Mutating a minibinder against a Sphingobium DUF4440 protein

An arginine, long and positively charged, extends from a strand of the target, a DUF4440 domain-containing protein from Sphingobium. Nearby, a helix presents tyrosine, valine and glutamate. All structures and binding outcomes here are computed, and none has been measured.

Target: MMQDLETMLEQRGGERRAALIAQDRHALEDLLADDLIHVHASGAVQNKGEFLTYALEVMRFVDIAQHEAAVRPAGDNGAIVSGAVTTSLMRRATGEQLTSRTFATQVWRRESGGLWRQVAYHATRLP

Starting 65-residue binder: MSFTSDDPIAQEIDRRISAYERAGEPVDPAELKKIAAMAMSLYVVDGLRDEARALYERAKRVAAR

This is the structural model for those sequences.
Amino acid sequence: MMQDLETMLEQRGGERRAALIAQDRHALEDLLADDLIHVHASGAVQNKGEFLTYALEVMRFVDIAQHEAAVRPAGDNGAIVSGAVTTSLMRRATGEQLTSRTFATQVWRRESGGLWRQVAYHATRLP
Amino acid sequence: MSFTSDDPIAQEIDRRISAYERAGEPVDPAELKKIAAMAMSLYVVDGLRDEARALYERAKRVAAR
């Protein structure tokens, strides 16, 4: 049971990272809950629509590396995933490339039909 | 010194708005959309929320002229 949850969320997390890099709006809309709260390392807070604009129109995700993630259940329909993330980005307006090193805590929720969606992402900057 | 950030995005937004202000022309809808995107990155990436808001509100005022 714990191994099934870990495998599922590793898969969903990998799909999210791939969808960001591929700029796949349809996949992202399926991976993200409608009530998503996304907190960036800067302290900026976005809802789902704002995050999708950020991810698809403002920035280009070049690469995302999830380092050793811990998966913990939070009740039958919840899970917490935490770990360091290294993200390579480009600002579309200028071509400026950036690298971000953060520790991220993610909350995933099992919704009707058994599909897990991300409801929270919270990053803090690593030195 | 209406603009004190060394951030390249903040400088670019200022430059774009200033061009419209000097010409006496309203910012067209397509340019306003681009400025909004740049302001979002200034807020989200650089954490400069108040500056990003001020620059975007300035652009909106020029667009309404």

Mutations are always in the binder, and target residues are labelled as such. The parent is the best design so far.

Trial 1 puts leucine in place of Met38, which rests against target Ala93, and threonine in place of Tyr43, which lies on target Ala44 and hydrogen-bonds to the backbone of target Val45. Predicted binding shows a large loss relative to the parent. No reliable pose emerges, and either shortened side chain could be responsible.

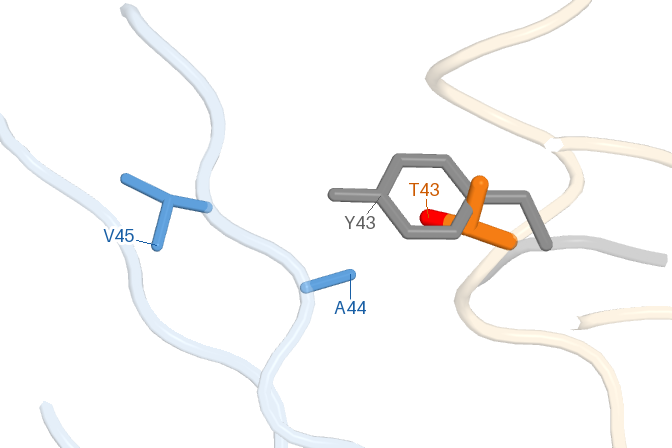
Threonine in place of Tyr43 near target Ala44 and Val45, with the old side chain gray, the new orange and target residues blue. Dashes in these pictures mark polar contacts in a single prediction; the text goes by what most predictions agree on, which may be fewer bonds.

Trial 2 has glutamine in place of Ala37, which grazes target Val58, and phenylalanine in place of Leu42, which grazes target Arg91. The pair reduces predicted affinity. The binder's placement is uncertain, so crowding by either larger residue is only a guess.

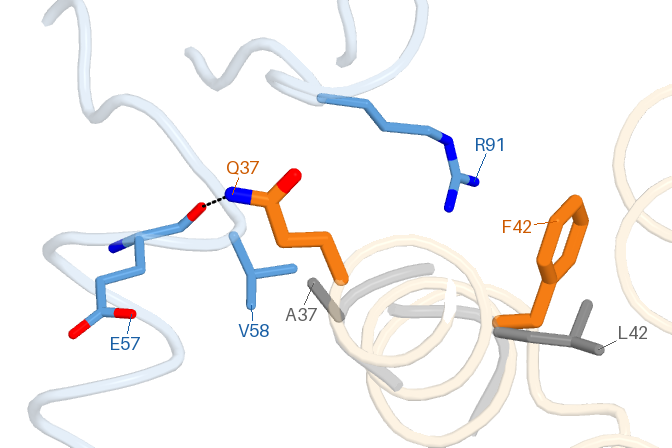
Gln37 and Phe42 with target Glu57, Val58 and Arg91.

Trial 3 tries glutamate in place of Lys33, lightly touching target Glu57, and isoleucine in place of Leu42, at the edge of target Arg91. Computed affinity comes out far behind the parent's, without a dependable pose. Two neighbouring acids could repel, though isoleucine's branching may also disturb the helix.

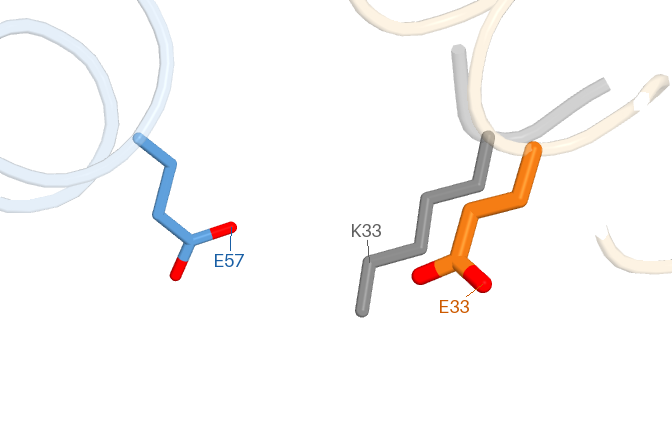
Glu33 near target Glu57, laid onto the parent's pose.

Trial 4 places valine at Ala37, beside target Val58, and alanine at Gly47, a loop residue brushing target Ser42. The modelled association is much weaker than the parent's, and its geometry is unresolved. Valine suits helices poorly and alanine restricts a glycine turn, so either might contribute.

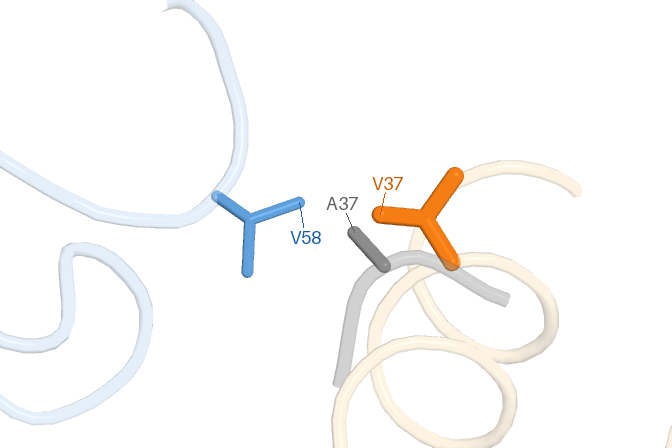
Val37 near target Val58, laid onto the parent's pose.

Trial 5 combines threonine in place of Tyr43, the partner of target Ala44 and Val45, with asparagine in place of Val44. That valine nestles among target His40, Ala44 and Tyr54, its backbone hydrogen-bonding to target Ser42. Predicted binding goes down, with no convincing pose. A polar amide may suit this niche poorly, but its effect is not isolated.

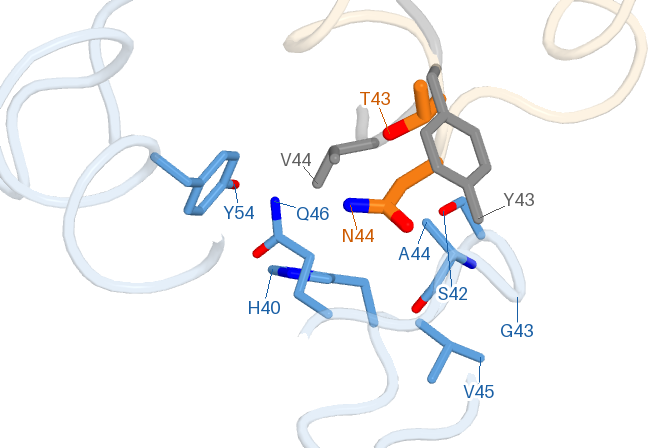
Asn44 and Thr43 near target His40, Ser42, Ala44 and Tyr54, laid onto the parent's pose.

Trial 6 puts tyrosine in place of Asp46, which forms a salt bridge with target Arg91. The binder is expected to bind far less tightly. It finds no trustworthy placement, plausibly because a neutral ring cannot replace the charge pair.

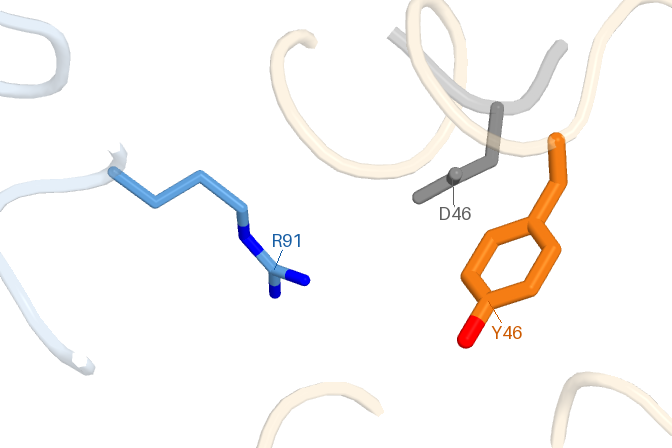
Tyrosine in place of Asp46, with target Arg91.

Trial 7 has alanine in place of Met40, which spreads across Thr53, Tyr54 and Val58 on the target helix. The calculation returns a large loss in binding and no settled pose. A methyl group probably leaves this patch uncovered.

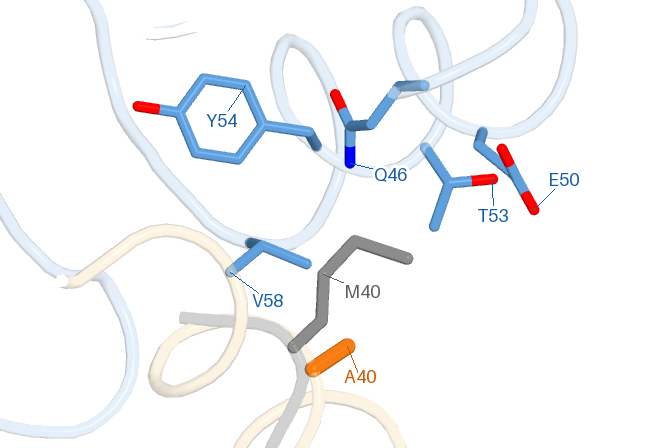
Ala40 near target Thr53, Tyr54 and Val58, laid onto the parent's pose.

Trial 8 tries alanine in place of Ile9, which leans on target Arg91 from the first helix, and threonine in place of Ser41, which hydrogen-bonds to that arginine. Together they lower predicted affinity and leave the pose in doubt. Lost packing or an awkward extra methyl could each unsettle the arginine.

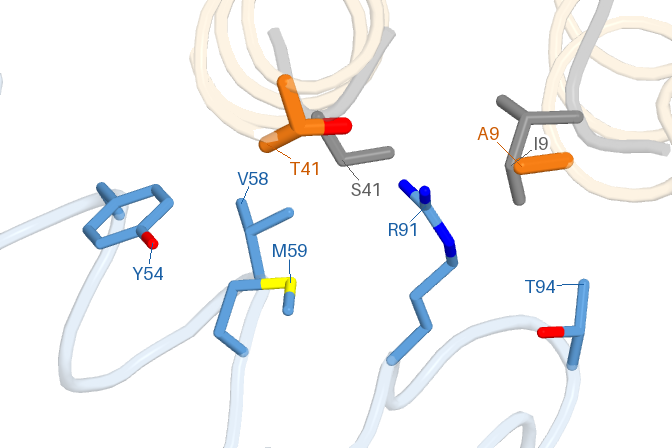
Thr41 and Ala9 with target Val58, Met59, Arg91 and Thr94.

Trial 9 puts phenylalanine in place of Val44, amid target His40, Ala44 and Tyr54. Modelled affinity falls far behind the parent's. No credible pose results, and the ring is likely too large for the niche.

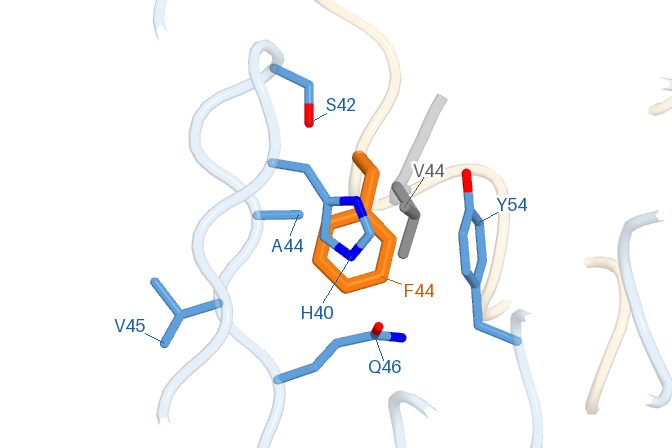
Phe44 near target His40, Ala44 and Tyr54, laid onto the parent's pose.

Trial 10 pairs isoleucine in place of Ala37, bordering target Val58, with leucine in place of Met40, which covers target Thr53, Tyr54 and Val58. The computed association is much weaker, and the placement unreliable. Both replacements are hydrophobic but branched, so shape may matter, at one position or both.

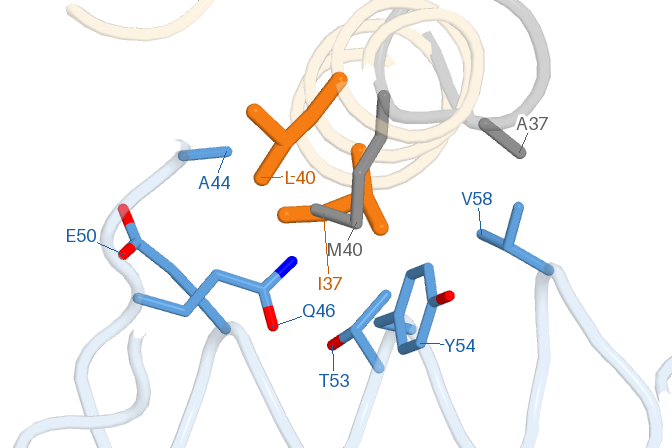
Leu40 and Ile37 with target Thr53, Tyr54 and Val58.

Trial 11 places aspartate at Ala37, which only skims target Val58. Predicted binding goes up, and this variant becomes the parent. Asp37 packs against that valine, though it also approaches the like charge of target Glu57. Ser41 adds a backbone hydrogen bond with target Arg91, while Tyr43 loses its bond to target Val45. The closer packing and new bond apparently outweigh these costs.

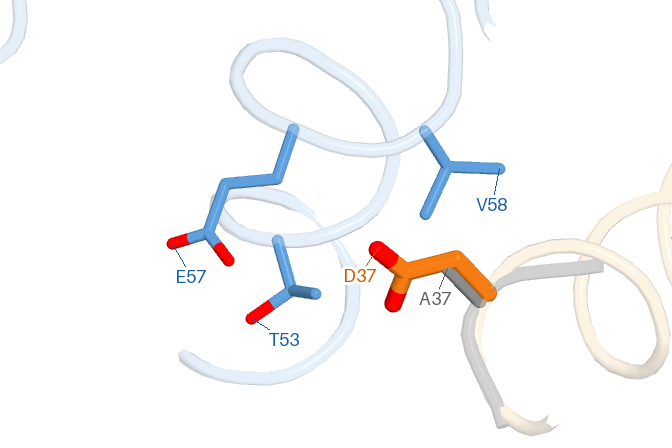
Aspartate in place of Ala37, with target Thr53, Glu57 and Val58.

Trial 12 has valine in place of Ile9, now against target Arg91 and Thr94, and glutamine in place of Met40, on target Thr53, Tyr54 and Val58. Binding is expected to be less tight. Val9 keeps only the arginine, Gln40 merely brushes target Gln46, Tyr54 and Val58, and Ser41 loses its backbone bond. Poorer hydrophobic cover at position 40 is a likely, though unseparated, cause.

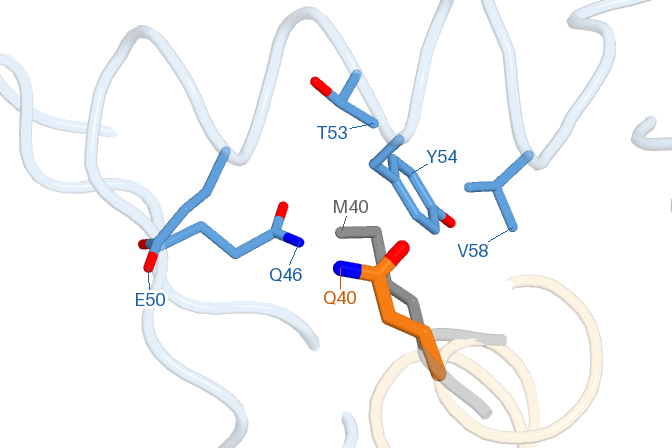
Glutamine in place of Met40, with target Gln46, Thr53, Tyr54 and Val58.

Trial 13 tries serine in place of Met40, over the same three target helix residues. The result is a large predicted loss, with no clear pose. Like alanine, serine is probably too short to span them.

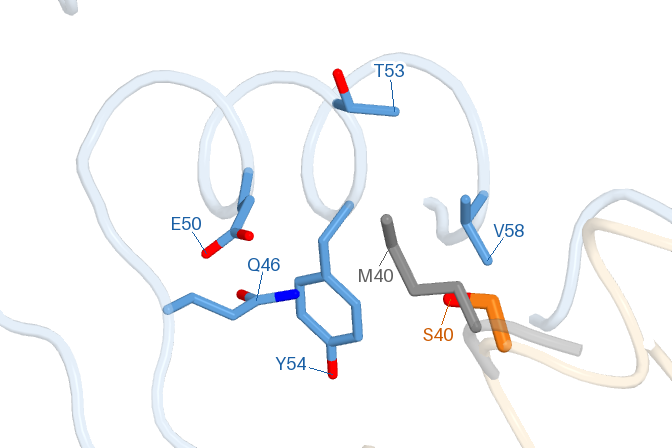
Serine in place of Met40, with target Thr53, Tyr54 and Val58.

Trial 14 puts leucine in place of Ile9, on target Arg91 and Thr94, and glycine in place of Ala64, which makes no lasting target contact. The pair enhances predicted affinity, and both mutations carry forward. Leu9 touches only the arginine and Gly64 stays clear of the target, so the contacts leave the gain unexplained.

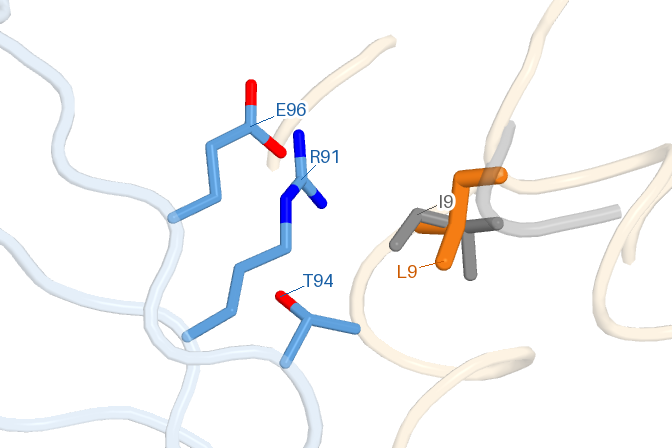
Leucine in place of Ile9, with target Arg91, Thr94 and Glu96.

Trial 15 has isoleucine in place of Val27, in a loop without steady target contact, and glutamate in place of Tyr43, which rests on target Ala44. Computed affinity comes out ahead, making this the parent. Ile27 remains off the interface, Glu43 just grazes target Ser42 and Ala44, and Met40 regains packing on target Thr53. Better seating of that methionine may help, though neither mutation can be credited alone.

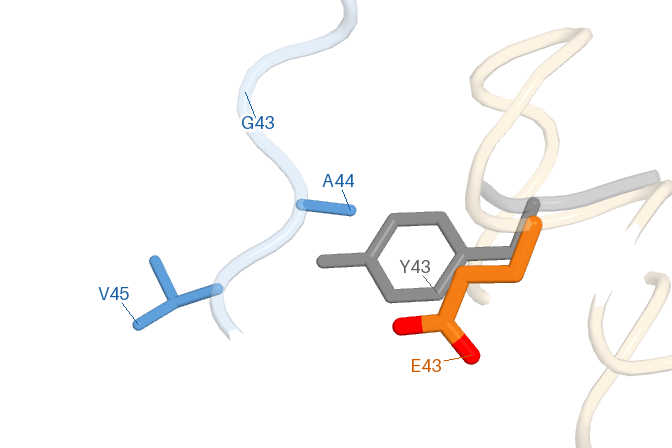
Glutamate in place of Tyr43, with target Gly43, Ala44 and Val45.

Trial 16 puts aspartate in place of Gly47, at the fringe of target Ser42. The modelled association is weaker than the parent's. Asp47 presses on that serine, but Ser41 loses its backbone bond with target Arg91. A side chain here may nudge the helix out of position.

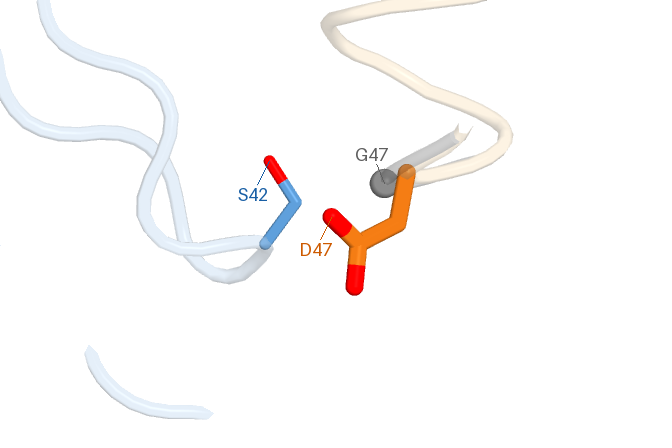
Aspartate in place of Gly47, with target Ser42.

Trial 17 tries tyrosine in place of Asp37, on target Val58, and proline in place of Asp46, the salt-bridge partner of target Arg91. Predicted binding drops sharply. Tyr37 packs on target Thr53, Glu57 and Val58 and hydrogen-bonds to the glutamate, Pro46 meets target Ala41 and Arg125, and Ser41 and Glu43 gain contacts. However, Asp46's salt bridge disappears, as does one between Lys33 and target Glu57. Met38 leaves target Ala93, and Ser41 loses a hydrogen bond to target Arg91. The added packing seemingly cannot replace these interactions.

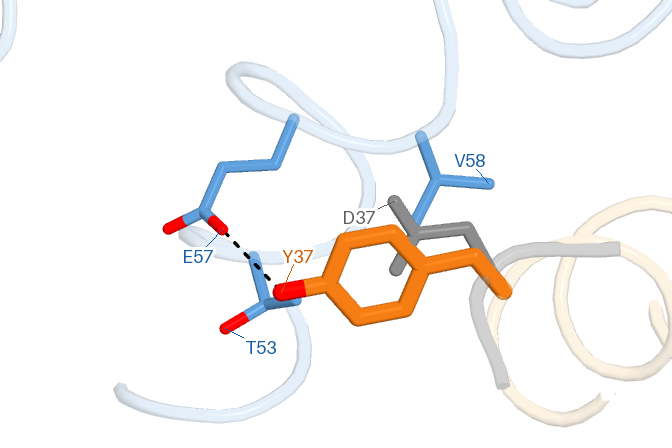
Tyrosine in place of Asp37, with target Thr53, Glu57 and Val58.

The best design is the trial 15 variant, carrying Leu9, Ile27, Asp37, Glu43 and Gly64. It has a confidently modelled interface and is predicted to bind far better than the start.

Final binder: MSFTSDDPLAQEIDRRISAYERAGEPIDPAELKKIADMAMSLEVVDGLRDEARALYERAKRVAGR

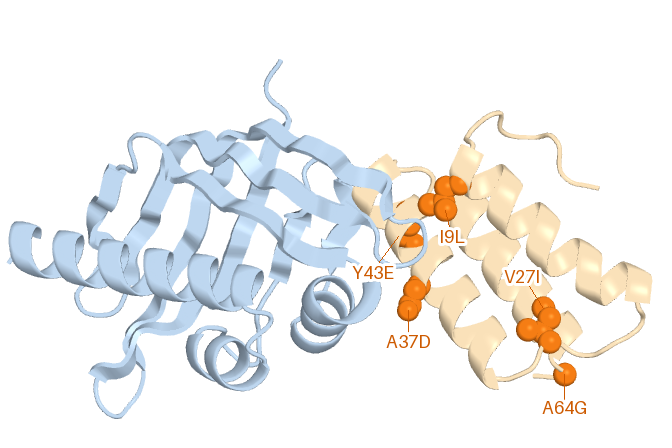
The final complex, with the target pale blue, the binder pale orange and side chains that differ from the start as orange spheres.

The predictions favor a binder that surrounds target Arg91, with an acid at position 46, serine at 41 for hydrogen bonds, and aliphatic packing from Leu9 and Val45. They favor long, flexible methionine at 40 across target Thr53, Tyr54 and Val58, and compact valine at 44 among target His40, Ala44 and Tyr54. At the edges they favor aspartate at 37 against target Val58 and glycine at 47. Lys33 facing target Glu57 and Met38 on target Ala93 look worth keeping, though each is changed only in a pair, while position 43 needs no aromatic ring. The changes to avoid, on these predictions, are shortening residue 40 or making it polar, putting a bulky ring at 44, and trading the charge at 46 for more contact surface.